The target is the Enhancer of mRNA-decapping protein 4 C-terminal domain-containing protein from Carpinus fangiana.

Target sequence: MQDDLNTSQTSLPHTTQGSINVTATMVDPKFELLKLISQHKYEEAFTAAFRILDVSIVYWLCSQVDLHHILSIYPLPLSQVVLLHLLRHLTYGININMPHTFGWMISVANAIIPTDPLIAMHVQPIFNKVYAVLNQRQYLPTITDDDLSSIRSLIHVIMSKSM

Starting minibinder sequence: NDDEESKERKKELIEQLENLLFKMEDAVERGNYREVYQYVLLFYILLDEFLDVSDDDDEEETERIVKYYRRALARVIRRADRRRQ

In silico complex, binder last:
């Protein structure tokens, strides 16, 4: 009997890649995610990445795909639930200045349908958090013009979709 | 006013967490594992919000509630993973 007691993680777990198993090369979570991506199983890949609950894994996965292209496909290969969850994850990257984060967030936010029945009750709390982080960031004295432009674009998308 | 809004939001979050567990169990019975995992992602979002709203509250009670829901979620995920095989 397998007893996996800890599948509900709201904290950011450590990656297993460098610290745990002498056999880690064959259980590397990045290897499994790359396999899913090669099969164009994007929903499955992001869902698996979120279950690890490691922000670094999600950012790495975004870097391994062309997110802008994926979000232009019809029908959309990422569910609204995955998109909303991804937006939440990327918001943490703003605070640690992860590269490309604003571009990914703009693409994801544009793809979110706030009235989708599955996510409608969850959108506004998340948009409020994103707005709070962006609002604080735009007033930093070290803000670049490119980041400020990206922040203003993202705020516009969020506000237009908030009603 | 803020304290009353926080208490009301926590109550709403608990109701939503319970509703998601019910929906997950139903989806497992129907064999719709894609739907199960979508509800799991929403469940994580709600747990995060519950922690945010409970930031200033009794840490021991908050941890007890979160632990209860994490255990409930783990049981559903384990069942879904087994049945999908």
């Amino acid at each position: 009997m397998q007893d996996d007691l800890n599948t509900s993680q709201t904290s950011l777990p450590h990656t297993t890649q460098g610290s745990i198993n002498v056999t880690a090369t064959m259980v590397d979570p990045k290897f499994e995610l790359l396999k899913l991506i090669s099969q164009h199983k994007y929903e499955e890949a992001f869902t698996a990445a979120f279950r690890i609950l490691d922000v670094s894994i999600v950012y790495w996965l975004c870097s391994q795909v062309d997110l802008h292209h994926i979000l232009s496909i019809y029908p959309l290969p990422l569910s609204q639930v995955v998109l909303l969850h991804l937006l939440r994850h990327l918001t943490y990257g703003i605070n640690i200045n992860m590269p490309h984060t604003f571009g990914w967030m703009i693409s994801v936010a544009n793809a979110i349908i706030p009235t989708d029945p599955l996510i409608a009750m969850h959108v506004q709390p998340i948009f409020n958090k994103v707005y709070a982080v962006l609002n604080q960031r735009q007033y930093l004295p070290t803000i670049t013009d490119d980041d400020l432009s990206s922040i203003r674009s993202l705020i516009h998308v969020i506000m237009s979709k908030s009603m | 006013n803020d304290d009353e809004e926080s208490k009301e939001r926590k109550k709403e979050l608990i109701e939503q967490l319970e509703n998601l567990l019910f929906k997950m169990e139903d989806a497992v019975e129907r064999g719709n594992y894609r739907e199960v995992y979508q509800y799991v992602l929403l469940f994580y979002i709600l747990l995060d919000e519950f922690l945010d709203v409970s930031d200033d509250d009794d840490e021991e009670e908050t941890e007890r509630i979160v632990k209860y829901y994490r255990r409930a979620l783990a049981r559903v995920i384990r069942r879904a993973d087994r049945r999908r095989q």

All structures and outcomes described here are computed predictions that have not been verified by measurement.

## Candidate 1: R34K/Y44S/I77E

In the starting design, which is the first template, binder Y44 rests against target H85, while R34 grazes target E43 and S79, and I77 grazes target R51. The predicted verdict on R34K/Y44S/I77E is a large loss, so the template stands.

S44 only brushes target H85 and R88, and K34 and E77 make no stable contact. The binder shifts, losing the L41 backbone hydrogen bond to target H85 and the D81 salt bridge to target R51. Serine may be too small to cover H85, although its effect is not isolated.

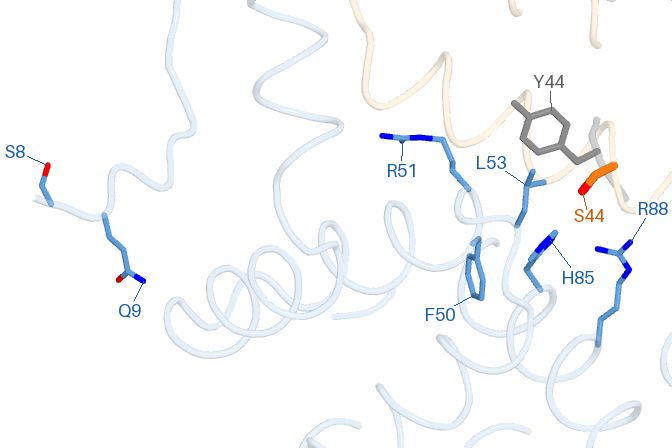
Y44S near target F50, R51, H85 and R88, with the old side chain gray, the new one orange and target residues blue. Each close-up shows one of several predicted models, with close polar atoms joined by dashes; the text counts only contacts that most of the models share.

## Candidate 2: Y37D/L41V

On binder helix 2, Y37 lightly touches target T47 and R51. L41 lies against target F50, V81, V82 and H85, with a backbone hydrogen bond to the last. Grafting Y37D/L41V onto the template improves its predicted grip, and this candidate becomes the template.

In a shifted pose, D37 forms a salt bridge with target R51 as binder D81 loses its own. V41 keeps the leucine's packing partners without the hydrogen bond, and Y44 gains target F50 and R51. Charge pairing and a more compact hydrophobic residue may both help the helix settle.

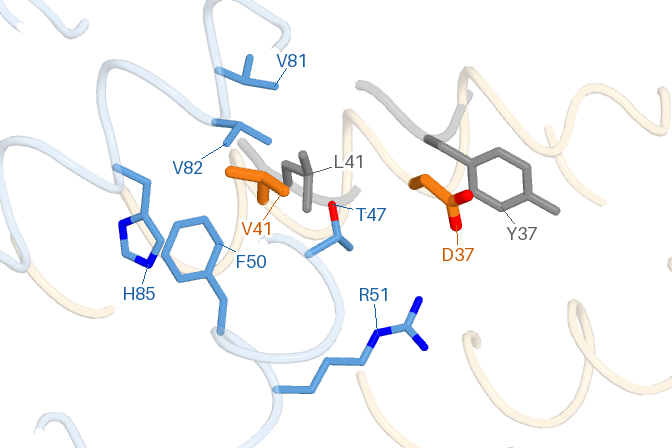
Y37D/L41V beside target T47, F50, R51, V81, V82 and H85.

## Candidate 3: I45W/D48Y

Binder I45 sits against target L84, H85 and H122, while D48 skims target H85 and R88. I45W/D48Y is predicted to impair binding severely and is discarded.

W45 adds contacts with target R88 and I126, and Y48 hydrogen bonds to the backbone of target F50, L53 and D54. However, the binder moves, separating Y44 from target H85, L46 from target H122 and D52 from target K129. The two bulky rings probably make their contacts at the cost of displacing the helix.

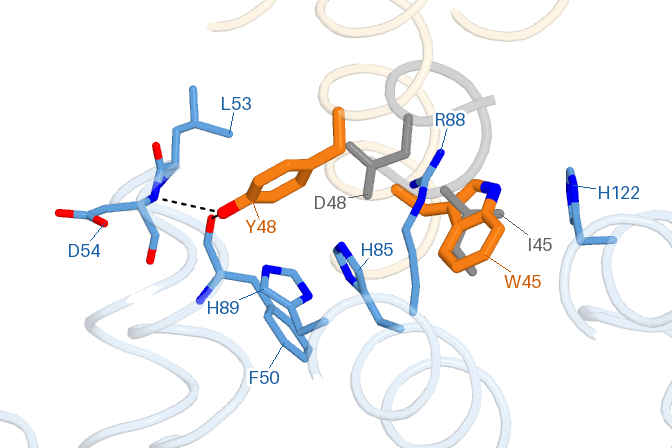
I45W/D48Y among target F50, L53, D54, H85, R88 and H122.

## Candidate 4: E25L/R70F

E25, on binder helix 1, has no stable target contact, and R70, on helix 3, leans on target L53. In the model, the E25L/R70F mutant looks like a wash, and the template is kept.

L25 remains unengaged, and F70 still meets target L53, which binder Y44 also reaches as the pose shifts. This contact seems not to need a positive charge.

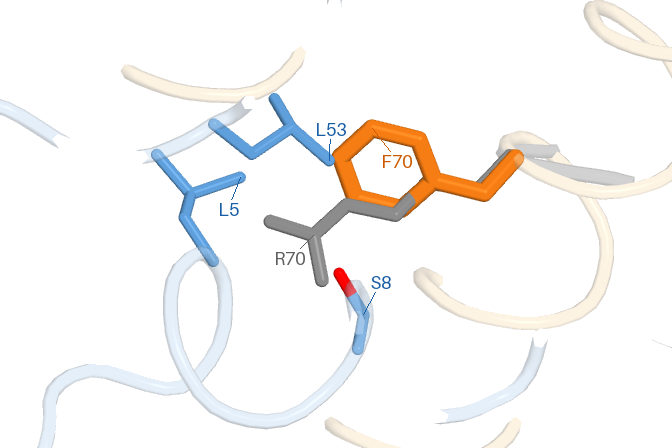
R70F near target L5, S8 and L53, with the old binder laid onto the new pose.

## Candidate 5: E29K/L46I/D48P

Binder E29 has no lasting partner, L46 contacts target H122, and D48 grazes target H85 and R88. E29K/L46I/D48P appears to have little effect on predicted binding and is not carried forward.

K29 stays free, I46 retains target H122, and P48 rests on target R88. With a shift in pose, D81 regains its salt bridge to target R51. Proline usually strains a helix, which might offset the added contacts.

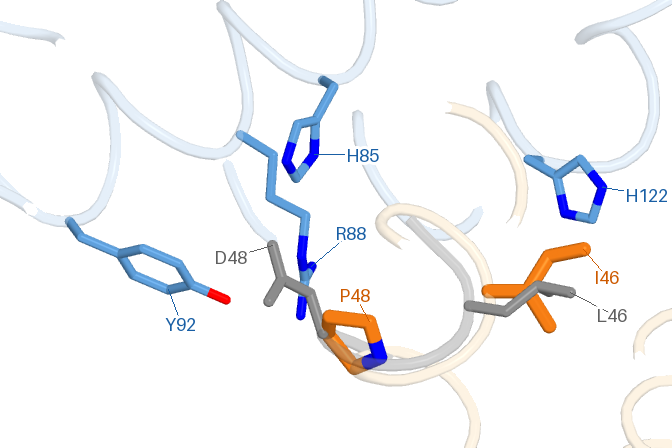
L46I/D48P with target H85, R88, Y92 and H122.

## Candidate 6: L42I/D48E/R70K

Binder L42 lies against target H122 and R70 against target L53, while D48 has only a marginal hold on target H85 and R88. In the L42I/D48E/R70K variant, predicted recognition of the target is poorer than in the template, which is retained.

The pose shifts, I42 adds target V81, and K70 keeps target L53. E48 gains a salt bridge and a backbone hydrogen bond with target R88. These apparently favorable contacts do not explain the loss.

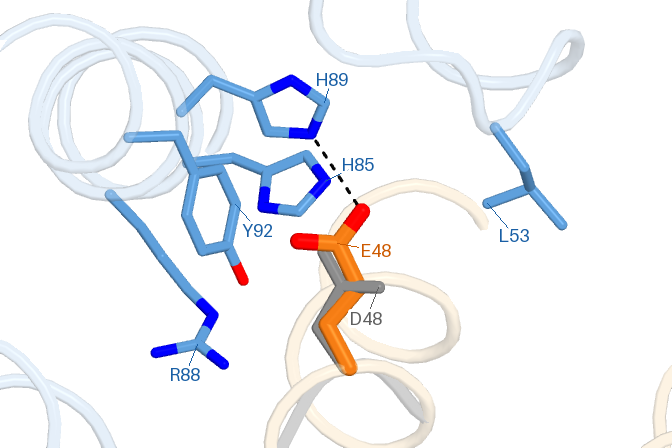
D48E near target H85, R88, H89 and Y92, with the old binder laid onto the new pose.

## Candidate 7: E29M/R82N/Q85N

Binder E29 makes no steady contact with the target, and neither do R82 and Q85 at the binder's C-terminal end. The computed verdict on E29M/R82N/Q85N is neutral, leaving the template in place.

The replacements are equally unengaged, which probably accounts for the result. Binder D81 recovers its salt bridge to target R51 without evident benefit.

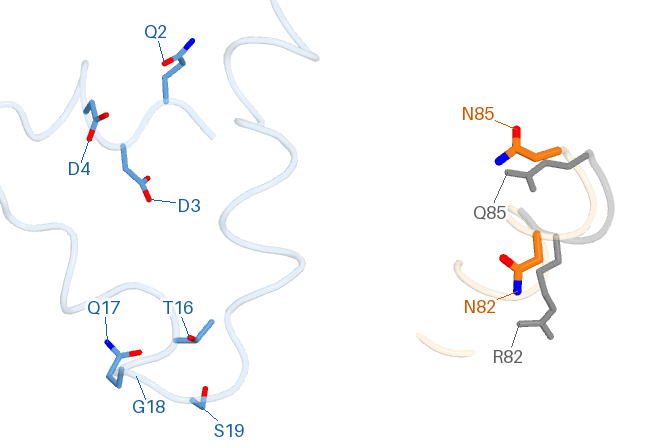
R82N/Q85N with target Q2, D3, D4, T16 and Q17.

## Candidate 8: E29G/L42E

Binder L42 touches target H122, whereas E29 lies outside the interface. Introducing E29G/L42E leaves the modelled grip essentially unchanged, and neither mutation is kept.

G29 finds no partner. E42 preserves the packing against target H122 and adds a hydrogen bond to it, while I45 reaches target I126. The new bond may roughly repay the cost of drawing a carboxylate out of water.

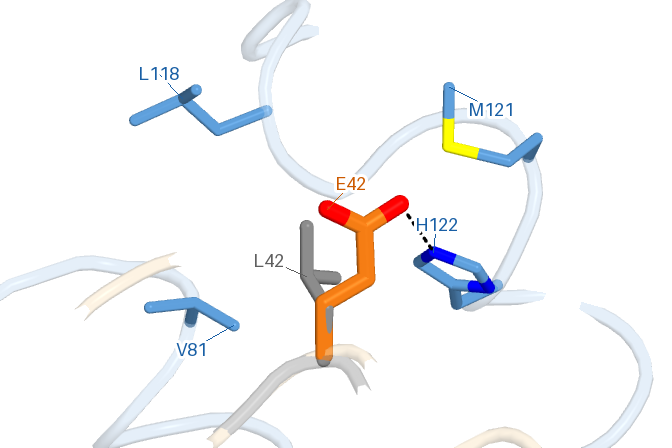
L42E beside target V81, L118, M121 and H122.

## Candidate 9: Q38I/Y44Q/E49R

Along binder helix 2, Q38 contacts target V81, Y44 covers target F50, R51 and H85, and E49 meets target P125. Q38I/Y44Q/E49R is expected to improve binding and becomes the new template.

I38 offers target V81 a hydrophobic partner, and Q44 hydrogen bonds to the backbone of target F50 while staying against H85. R49 hydrogen bonds to target H122 and lies along P125 and I126. In the shifted pose, I45 gains target I126, D48 hydrogen bonds to target H85, and D55 replaces D52 in the salt bridge to target K129. The gain plausibly combines better nonpolar packing with well-placed hydrogen bonds, but no single mutation can be credited.

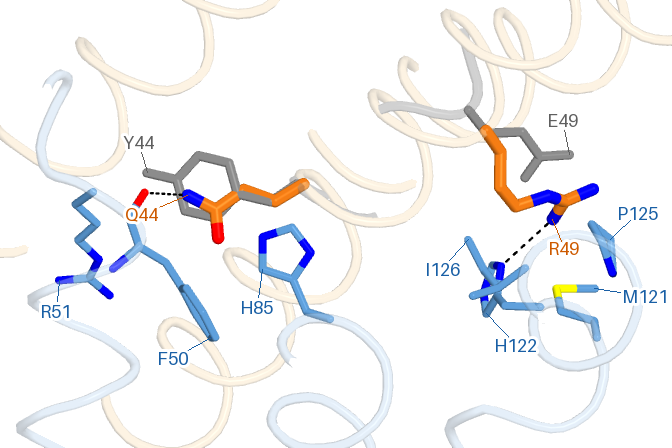
Y44Q/E49R with target F50, R51, H85, H122, P125 and I126.

## Candidate 10: I38N/V41I/D48N

Binder I38 sits on target V81, and V41 on target V81, V82 and H85. D48 hydrogen bonds to target H85 and rests against R88. The I38N/V41I/D48N mutant looks like a step backward in the prediction and is set aside.

N38 only grazes target V81 and L118, I41 exchanges target V82 for T47, and N48 loses the hydrogen bond. I45 also leaves target I126. Thinner hydrophobic coverage and the missing bond are likely contributors.

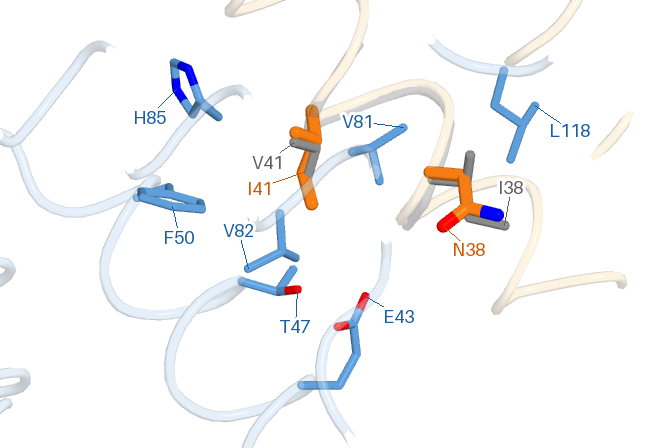
I38N/V41I near target T47, V81, V82, H85 and L118.

## Candidate 11: T62S/R70S

In this template, neither T62 nor R70 on binder helix 3 holds a contact with the target. T62S/R70S appears to make no real difference to computed binding, so the template remains.

Neither serine engages the target, consistent with these positions contributing little to the interface.

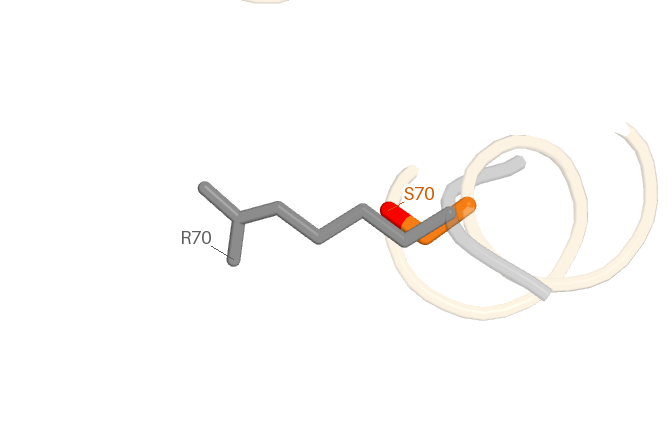
R70S, with no target residue close enough to be drawn.

## Candidate 12: Q16K/Y68R/I77H

Binder Q16 brushes target M121 and H122, Y68 has no stable target partner, and I77 lies against target R51. In the Q16K/Y68R/I77H variant, modelled recognition is far poorer than in the template, and the mutations are dropped.

K16 settles on target M121, R68 stays unengaged, and H77 scarcely reaches target R51. Binder Q44 gains a hydrogen bond to target H85 as D48 loses one, while I45 loses target L84 and R49 loses target I126. The helix 3 mutations may disturb how helix 2 is presented.

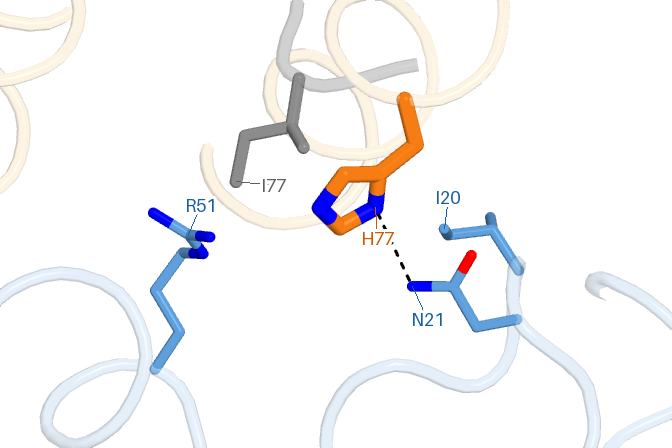
I77H near target I20, N21 and R51, with the old binder laid onto the new pose.

## Candidate 13: Q16W/Q44R/D52E

Binder Q16 skims target M121 and H122, and Q44 bonds to the target F50 backbone and touches H85. D52 forms a salt bridge with target R88 and contacts K129. The predicted verdict on Q16W/Q44R/D52E is a large loss, and the template stands.

The binder cannot be placed reliably, so its new contacts are unknown. One possibility is that R44 brings an unfavorable positive charge near target R51.

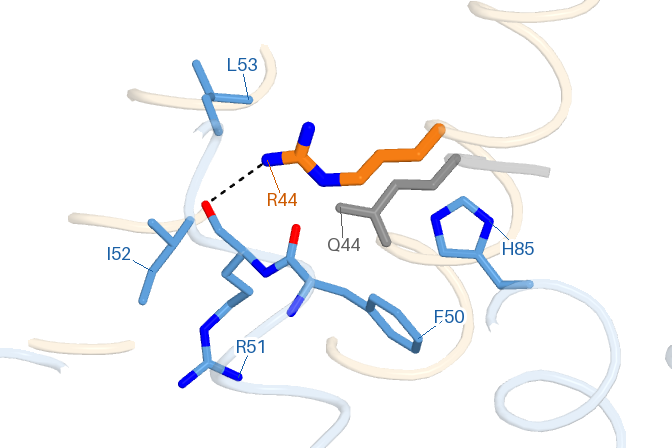
Q44R with target F50, R51, I52, L53 and H85.

## Candidate 14: I45F/R49Y/D52S

Binder I45 nestles among target V81, L84, H85, H122 and I126. R49 engages target H122, P125 and I126, and D52 engages target R88 and K129. Grafting I45F/R49Y/D52S onto the template greatly loosens its predicted grip, and the candidate is discarded.

No dependable pose emerges. Phenylalanine may crowd the space that isoleucine fills, while the other mutations remove charged groups that made polar contacts.

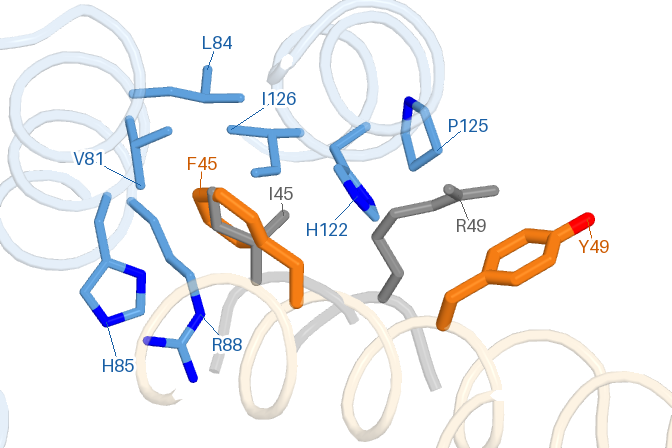
I45F/R49Y with target V81, L84, H85, H122, P125 and I126.

## Candidate 15: Q44K/L46A

Binder Q44 links the target F50 backbone with target H85, and L46 rests on target H122. Q44K/L46A is predicted to impair binding and is not adopted.

Both new residues keep only glancing contact with those partners. I45 and R49 lose target I126, and D48 trades its hydrogen bond to target H85 for a salt bridge with target R88. Lysine apparently does not reproduce the amide's bond, and alanine is probably too short to pack as leucine or isoleucine does.

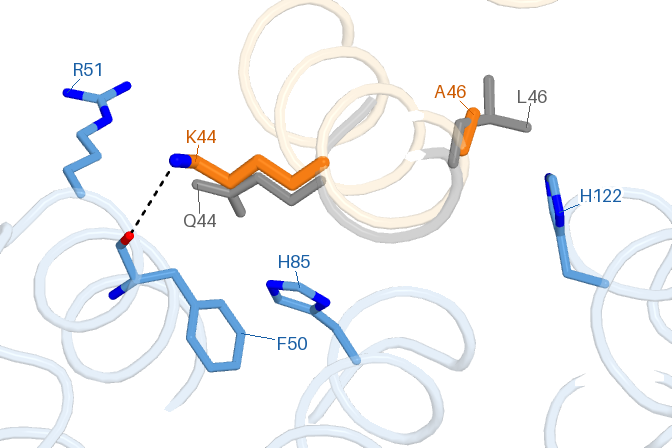
Q44K/L46A beside target F50, R51, H85 and H122.

## Candidate 16: I45V/D52Y/I77N

Binder I45 occupies the center of the site around target L84 and I126, D52 pairs with target R88, and I77 leans on target R51. In the model, the I45V/D52Y/I77N mutant looks like a large step backward, so the template is unchanged.

Its placement is too uncertain to assign contacts. Reduced hydrophobic surface at positions 45 and 77 and the lost charge at 52 could each contribute.

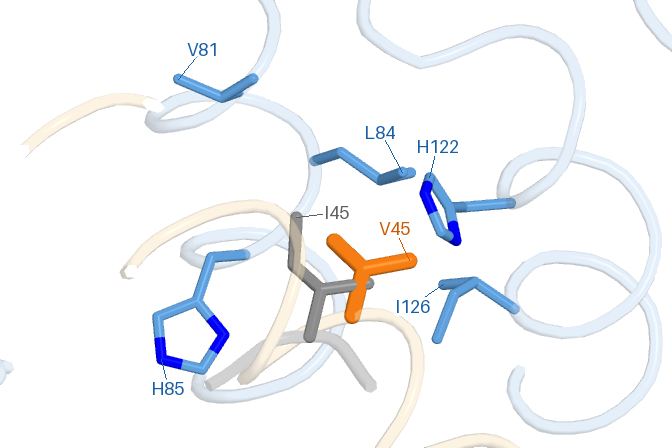
I45V among target V81, L84, H85, H122 and I126, with the variant laid onto the earlier design's pose.

## Candidate 17: Q44Y/D52E/D55E

Binder Q44 hydrogen bonds to the target F50 backbone, while D52 and the loop residue D55 form salt bridges with target R88 and K129, respectively. Q44Y/D52E/D55E appears to weaken predicted binding sharply and is not kept.

Y44 covers target F50, R51 and H85 without the hydrogen bond, and neither glutamate holds its salt bridge. I45 and R49 lose target I126, and D48 loses its bond to target H85. Since the charges are conserved, side-chain length and shape are the likely cause.

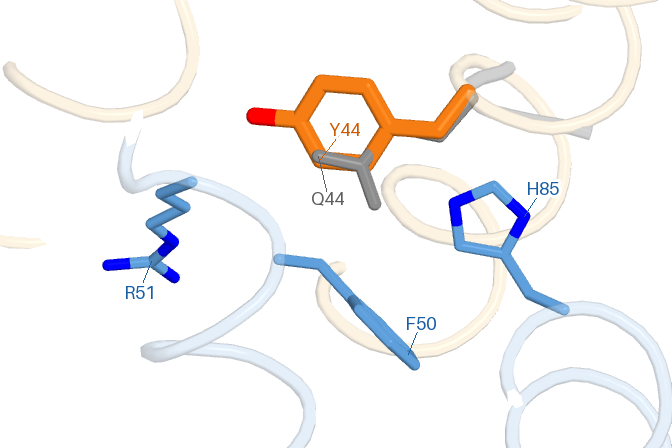
Q44Y beside target F50, R51 and H85.

## The final design and the target's preferences

Candidate 9 is the best design overall. It carries Y37D/Q38I/L41V/Y44Q/E49R, has a confidently modelled interface, and is predicted to bind far better than the start.

Final sequence: NDDEESKERKKELIEQLENLLFKMEDAVERGNYREVDIYVVLFQILLDRFLDVSDDDDEEETERIVKYYRRALARVIRRADRRRQ

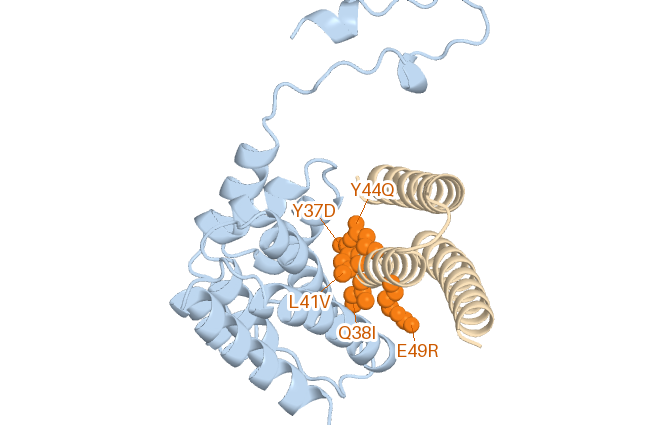
The whole final complex, with the target pale blue, the binder pale orange and side chains that differ from the start as orange spheres.

The predictions favor an interface carried by binder helix 2, with compact hydrophobic residues at its center. I38 and V41 cover the patch around target V81, I45 fits among target L84, H85, H122 and I126, and leucine or isoleucine at 46 meets target H122. From helix 3, I77 rests against target R51.

Around this center, the predictions favor polar residues of suitable reach: D37 for target R51, Q44 for the target F50 backbone, D48 for target H85, R49 for target H122, and short aspartates at 52 and 55 for target R88 and K129. Binder positions 25, 29, 62, 70, 82 and 85 appear more permissive.

The predictions disfavor aromatic residues or valine at binder position 45, serine or positive charge at 44, alanine at 46, polar residues at 77, and replacement of D52. These mutations all occur alongside others, so each preference is an inference. Overall, the modelled target favors keeping helix 2 well seated over simply adding contacts.